Student: The target is A-type ATP synthase subunit F from the Asgard group: MKITAVADEDTVLGLKLAGVNETYIVNTPLEAESKIRELSTRSDVGLIIITEQLGSKIRKLIQDIIRKGVPIILEIPDKTGALKEAEDPIRELVKKAVGVDIKIGKHR

The starting design is a 91-residue minibinder: DEEEEDEEEESELSIAATFLAIIREKLSELLENINEFSRKQLRELSKALKELEEVFKNFGKKYDSPKVKKYAERMIKYLKEQQEIVEELAS

Backbone model:
Amino acid sequence: MKITAVADEDTVLGLKLAGVNETYIVNTPLEAESKIRELSTRSDVGLIIITEQLGSKIRKLIQDIIRKGVPIILEIPDKTGALKEAEDPIRELVKKAVGVDIKIGKHR
Amino acid sequence: DEEEEDEEEESELSIAATFLAIIREKLSELLENINEFSRKQLRELSKALKELEEVFKNFGKKYDSPKVKKYAERMIKYLKEQQEIVEELAS
Repeated sequence: MKITAVADEDTVLGLKLAGVNETYIVNTPLEAESKIRELSTRSDVGLIIITEQLGSKIRKLIQDIIRKGVPIILEIPDKTGALKEAEDPIRELVKKAVGVDIKIGKHR
Repeated sequence: DEEEEDEEEESELSIAATFLAIIREKLSELLENINEFSRKQLRELSKALKELEEVFKNFGKKYDSPKVKKYAERMIKYLKEQQEIVEELAS
């Protein structure tokens, strides 16, 4: 039903610009864990986006949710990491803006 | 207030497009494991795909740009195709 995000302030700004409206700024792993647990109990939350940096600090909780299968967890780089990935192969795709769906599978 | 304003790759549109491209890529990686999903997980994935369609639809409407609209339409088509597969597997 809803897409939510839990991330640092800069990443939340980027996600809001992308159209993810229910976002939560967290600054510590404890805050992240508390918010993820709260969101995981909501039946109207289908997807939680979290940064890889935060996810790595609460890995046991993330793995628990992944094992249960609901909600779906999507880990993304934070804004700094996203911009670094855009400097390499992703940057060419973003510059084209329209060609992003053409063979993005080889990125590493 | 330093002058980084002319870096066109750091504009609001560029930032939004970058995050949407990354979300799609990470979603695509998740979907590589779709055959390992339970029916419960497939139902939640179907809901998530539908929500992502709305995100791309609103992105296409937010920026009055033919390139943005075309990008959003392509992503919505992809998401709809994945949702159909997911619902078939969940049924």

Where do they meet?

Tutor: Every structure and binding outcome here comes from prediction rather than measurement. On binder helix 1, F19 lies among target T11, G14, L15, I76, K79 and A82. Binder A16 rests on target L17, binder I23 meets target I49, and binder K26 forms a salt bridge with target E52. Helix 2 runs past target M1, I3, L47 and V70, while helix 3 touches target V98.

Student: Do the binder substitutions Y71F and Y78W damage binding?

Tutor: They don't; predicted binding improves. On helix 3, Y71 only grazes target A97, whereas F71 packs against it. Losing the hydroxyl may suit this nonpolar patch. Position 78 has no steady target contact with either ring, but neither substitution is tested alone, so the credit is unresolved. This mutant becomes the parent sequence, the baseline for further changes.

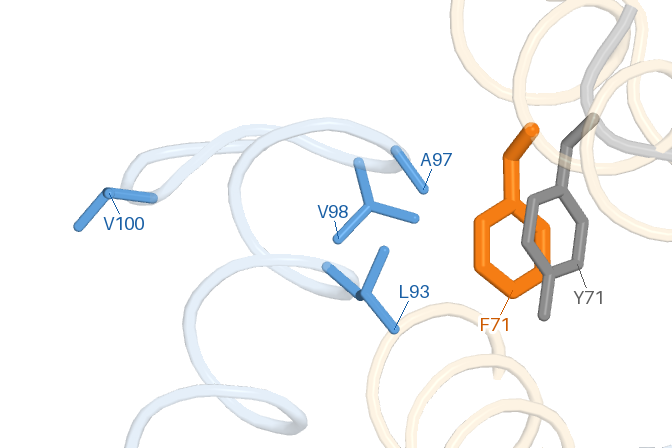
Y71F beside target L93, A97, V98 and V100, with the old side chain gray, the new one orange and target residues blue. Here and below, any dashes link polar atoms that lie close in one sampled model; only those that persist from model to model count as bonds in the text.

Student: Is the binder worse after E25D than the parent sequence?

Tutor: No, it is predicted to bind about the same. E25 on helix 1 leans on target I90, and the shorter aspartate loses that contact, which apparently contributes little. We keep E25.

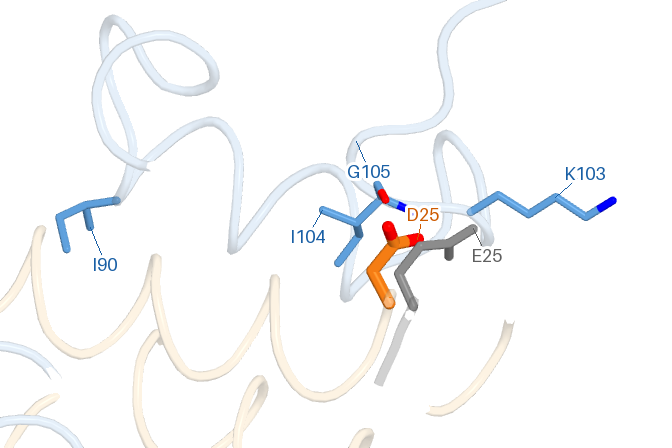
E25D with target I90, K103, I104 and G105.

Student: Is E4R an improvement or a regression?

Tutor: Neither; its computed binding is on par. The charge reverses near the start of helix 1, where neither side chain holds on to the target. The parent sequence stays.

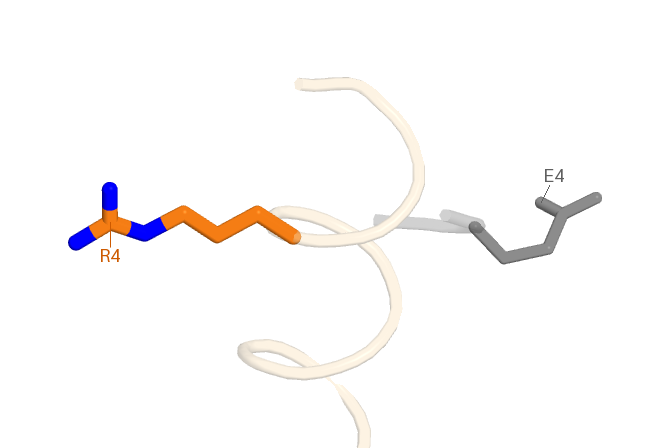
E4R, with the old binder laid onto the new pose and no target residue close enough to draw.

Student: What verdict would you give F37L, V55A and K62R together?

Tutor: Unfavourable; predicted binding goes down. Loop residue 37 loses its faint touch on target I72, and on helix 2, A55 hardly reaches target G19, where valine packed. Binder R62 now rests on target L17, and binder L27 and L45 gain target L74 and I72, respectively. The smaller side chains may cost more than those gains supply, though I can't single one out. The mutant is dropped.

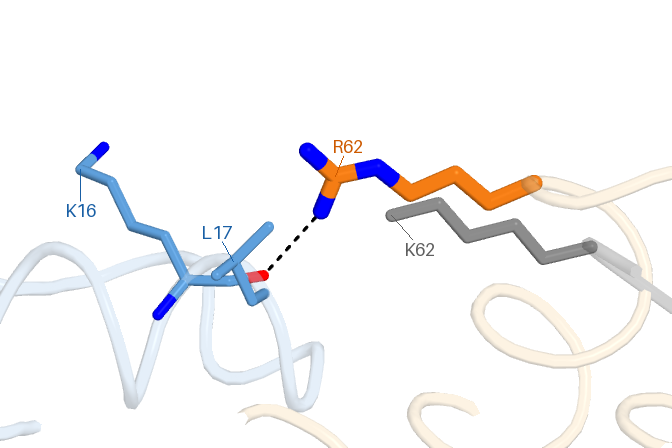
K62R with target K16 and L17.

Student: Would A48V make a stronger or weaker binder?

Tutor: Stronger, by prediction. A48 on helix 2 contacts target L47; valine keeps that and adds target G46. Its extra methyl groups probably fill spare room beside the glycine, which has no side chain. A48V joins the parent sequence.

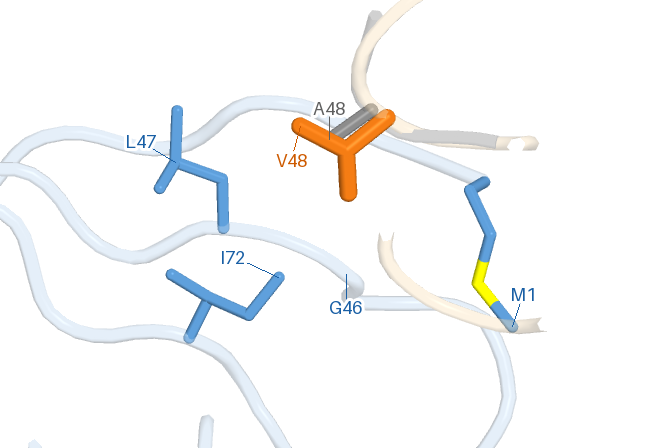
A48V with target M1, G46, L47 and I72.

Student: Do A16Y, A21I and I23L together harm binding?

Tutor: They do; predicted binding suffers badly. In the parent sequence, these helix 1 residues all face the target: A16 sits on target L17, A21 brushes target I90, L93 and V94, and I23 meets target I49. The mutant can't be placed reliably, so its contacts are unknown. Tyrosine may be too bulky at 16, but the other substitutions could contribute. None is kept.

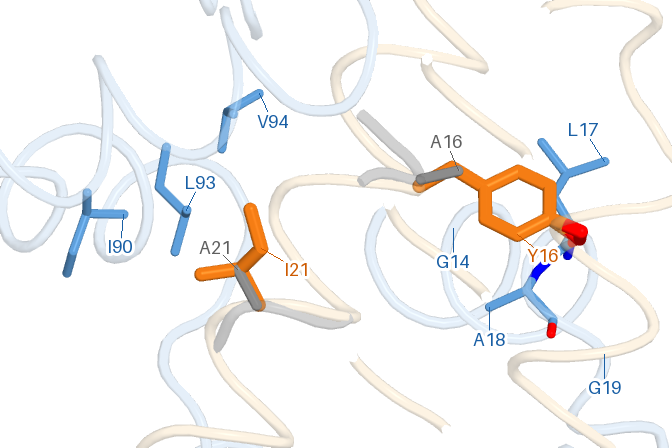
A16Y and A21I with target G14, L17, A18, G19, I90, L93 and V94.

Student: Does a mutant with E51L and S65K bind worse than the parent sequence?

Tutor: No, modelled binding is about the same. On helix 2, L51 keeps glutamate's contact with target I3 and adds target M1 and K2, while loop position 65 stays unengaged. Binder Q41 gains a hydrogen bond to the backbone of target I66 and binder V48 reaches target I72, but binder I23 loses target I49. Added contacts needn't bring an advantage, and the parent sequence stands.

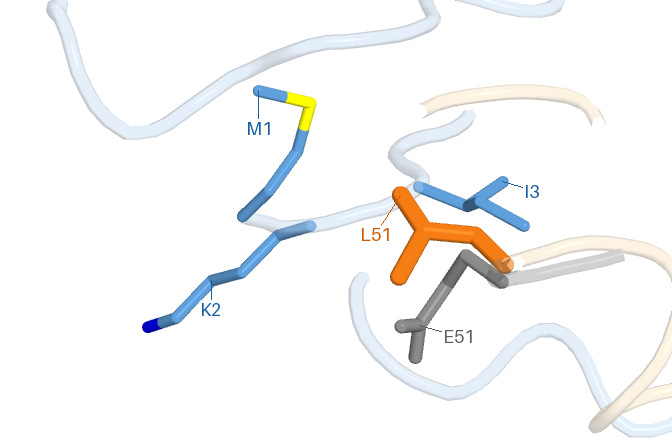
E51L with target M1, K2 and I3.

Student: Is K47E a step forward or back?

Tutor: Neither; it is predicted to perform on par. Lysine and glutamate at this helix 2 position both lie against target M1, suggesting that the contact depends little on charge. The mutant isn't adopted.

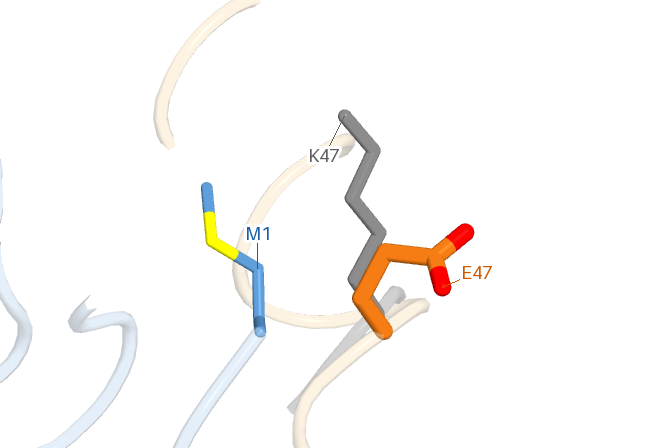
K47E with target M1.

Student: What is your verdict on A21F?

Tutor: Neutral; computed binding is flat. Alanine skims target I90, L93 and V94, yet the larger ring finds no lasting contact, and binder L13 loses target V98. Bulk at 21 seems tolerated, which points suspicion for the earlier large drop toward A16Y or I23L. We keep A21.

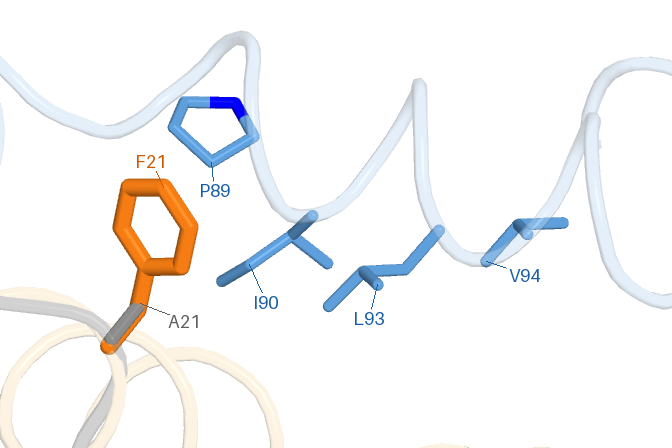
A21F with target P89, I90, L93 and V94.

Student: Would you call the V55I mutant stronger or weaker?

Tutor: Neither; expected binding is comparable. Both branched side chains sit against target G19, and the extra carbon finds no new partner. V55 stays.

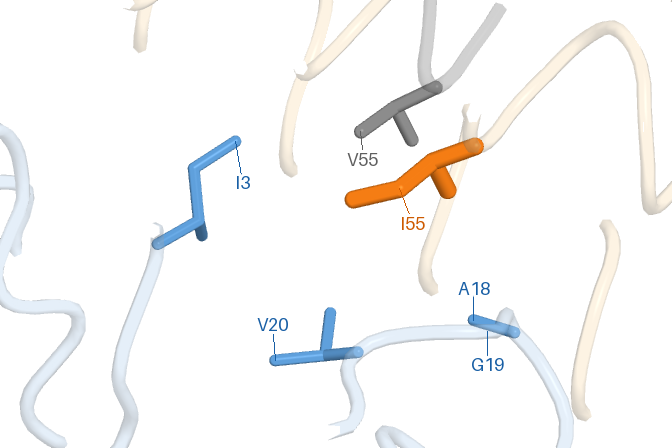
V55I with target I3, A18, G19 and V20.

Student: Assess whether K26R, E44V and K47E damage binding.

Tutor: They don't; predicted binding improves. R26 keeps the salt bridge to target E52 and the packing on target L74, gives up target I76, and adds a bridge to target E85. Arginine's broad guanidinium group suits sharing between carboxylates. On helix 2, V44 retains target M1 and V70 and adds target G46 and I72, a nonpolar patch that plausibly prefers valine to glutamate. E47 still touches target M1 and now hydrogen-bonds to its backbone. Since K47E alone is neutral, the gain probably involves the other substitutions or the combination. All three enter the parent sequence.

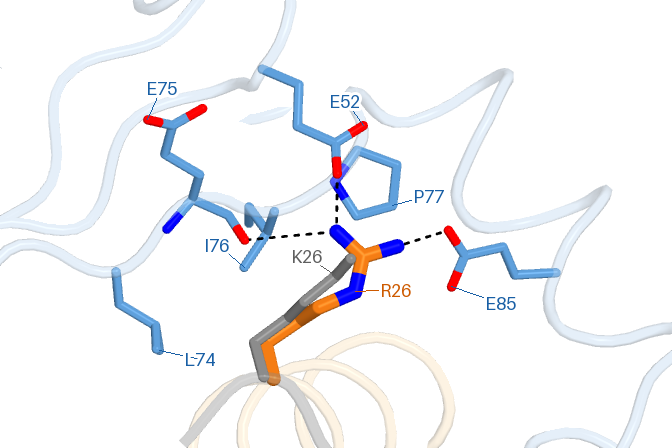
K26R with target E52, L74, E75, I76, P77 and E85.

Student: Is the binder worse with A16F and Q41H?

Tutor: Yes, it is predicted to bind far worse. A16 fits against target L17 and A18, whereas F16 keeps only target L17. On helix 2, H41 still packs against target G69, but the backbone hydrogen bond moves from there to target K68. The binder shifts, its E12 losing target L17 and its R26 losing target L74. I suspect the ring at 16 wedges helix 1 out of place, although Q41H may share the blame. Both are discarded.

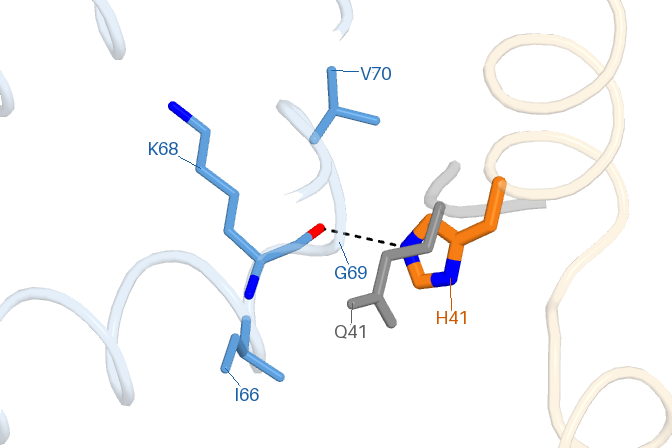
Q41H with target I66, K68, G69 and V70.

Student: Is E10K with E25D an improvement or a regression?

Tutor: Neither; the prediction is level with the parent sequence. Position 10 on helix 1 trades a glancing touch on target I102 for one on target K103, and D25 loses what is now only a faint contact with target I90. Both positions look peripheral, and neither substitution is kept.

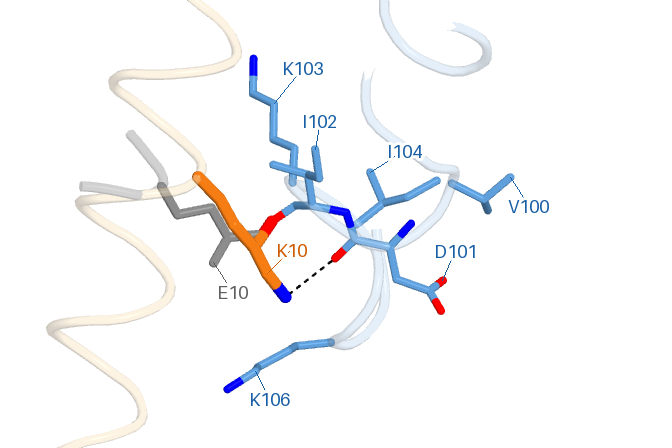
E10K with target V100, D101, I102, K103, I104 and K106.

Student: How would you judge E10A with K67H?

Tutor: Neutral; modelled binding holds steady. A10 settles on target I104 where glutamate brushed target I102. On helix 3, H67 packs against target V98 and G99 where lysine skimmed target A97 and D101. Binder E47 loses its hydrogen bond to target M1, perhaps offsetting those gains. The parent sequence is unchanged.

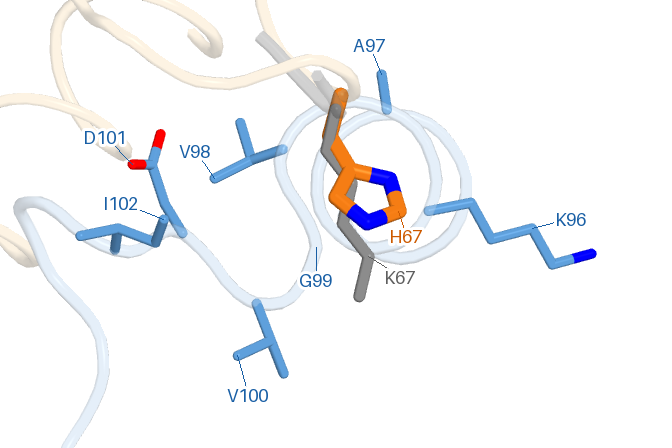
K67H with target K96, A97, V98, G99, V100, D101 and I102.

Student: Would K40F give a stronger or weaker binder?

Tutor: Neither; predicted binding is much as before. On helix 2, the ring rests on target V70 as lysine does, while binder V44 loses target I72. Lysine's hydrocarbon stem may already offer enough nonpolar surface there. K40 stays.

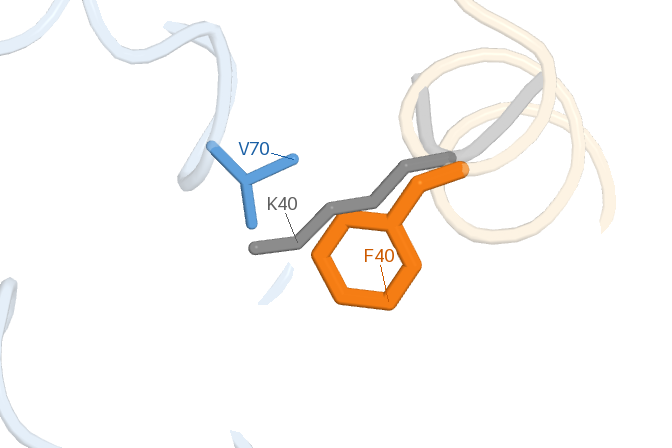
K40F with target V70.

Student: Do S65L and K67I hurt binding?

Tutor: They don't; computed binding is stable. L65 loses serine's slight touch on target I102, and I67 meets target V94 instead of grazing target A97 and D101. The binder repositions, its F71 gaining target L93 and K96 while its E47 loses the hydrogen bond to target M1. The rearranged packing brings no net benefit, so neither is carried forward.

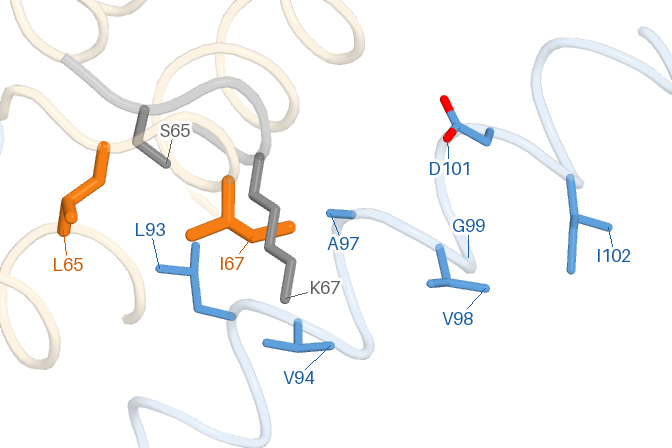
K67I and S65L with target L93, V94, A97, V98, G99, D101 and I102.

Student: Do E8K, L13M and I23V leave the binder worse than the parent sequence?

Tutor: No, it is expected to bind about as well. Along helix 1, position 8 has no steady partner either way. M13 gives up leucine's packing on target V98 and I102 and merely brushes target I90. V23 only skims target I49 and L74, where isoleucine sat against the former. The pose changes and binder F71 gains target L93, but the contacts don't really explain why the losses cost so little. We keep the parent sequence.

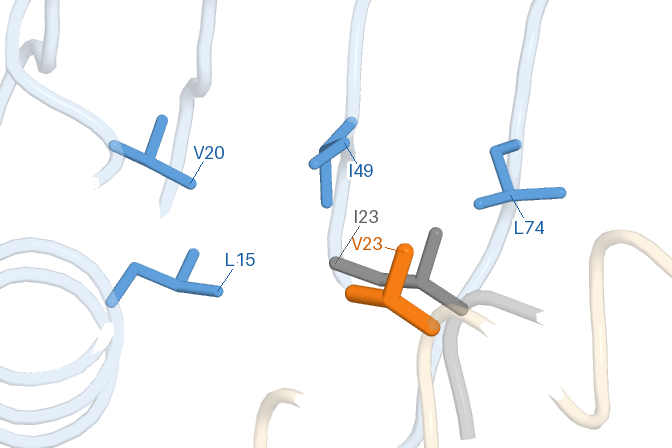
I23V with target L15, V20, I49 and L74.

Student: Is E5H with D64S a gain or a loss?

Tutor: Neither; predicted binding is on par. Position 5, early in helix 1, engages nothing on the target before or after, and loop residue 64 loses only a marginal contact with target G105. Neither substitution is adopted.

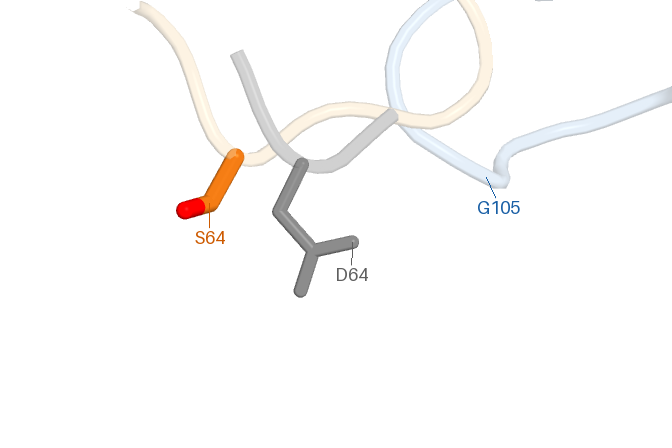
D64S with target G105.

Student: What verdict would you give A16F, I22T and M75A?

Tutor: Unfavourable; predicted binding falls sharply. F16 again keeps target L17 but loses target A18. The smaller, more polar T22 holds target I76 and P77 but loses target A82. Position 75 on helix 3 has no steady target contact either way, though alanine could affect the binder's own packing. The binder moves, its E12 leaving target L17 and its F19 leaving target A82. Every mutant with an aromatic residue at 16 fares far worse, which suggests crowding, although that position never changes alone. This mutant is dropped.

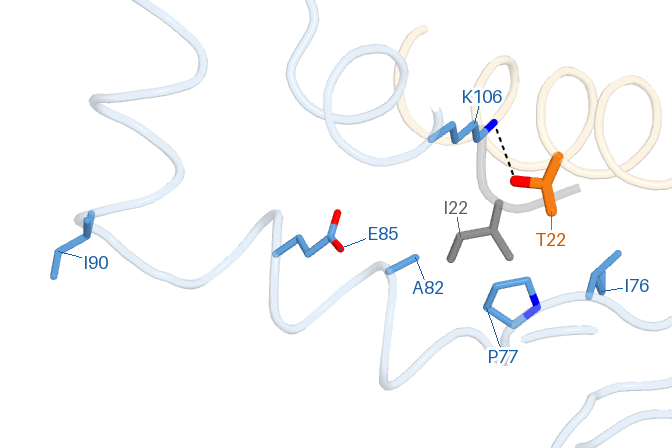
I22T with target I76, P77, A82, E85, I90 and K106.

Student: Which design comes out best overall?

Tutor: The one carrying K26R, E44V, K47E, A48V, Y71F and Y78W. It has a confidently modelled interface and is predicted to bind far better than the starting design. Its sequence is: DEEEEDEEEESELSIAATFLAIIRERLSELLENINEFSRKQLRVLSEVLKELEEVFKNFGKKYDSPKVKKFAERMIKWLKEQQEIVEELAS

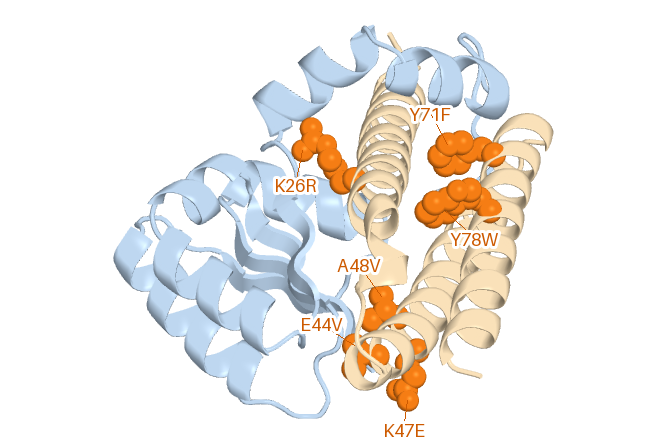
The whole final complex, with the target pale blue, the binder pale orange and side chains that differ from the start as orange spheres.

Student: So what does this target want from a binder?

Tutor: The predictions favor two helices presenting largely nonpolar faces. On helix 1, aromatic F19 spreads across the patch around target L15 and I76, while aliphatic L20, I22 and I23 cover target A18, P77 and I49, respectively. Position 16 appears to need something small against target L17 and A18, and arginine at 26 can bridge target E52 and E85.

On helix 2, they favor compact, branched side chains: V48 on target G46 and L47, the only gain traced to a single substitution, V44 by target V70 and I72, and valine or isoleucine at 55 against target G19. Binder Q41 and E47 supply hydrogen bonds to the target backbone. On helix 3, F71 and W78 are supported only as a pair, and neither is a steady contact in the final complex.

Above all, the predictions argue against an aromatic residue at 16, and more tentatively against shrinking 37 and 55 together. They show little to gain from changing charges at the binder's periphery or adding hydrophobic bulk at 21, 40 or 51.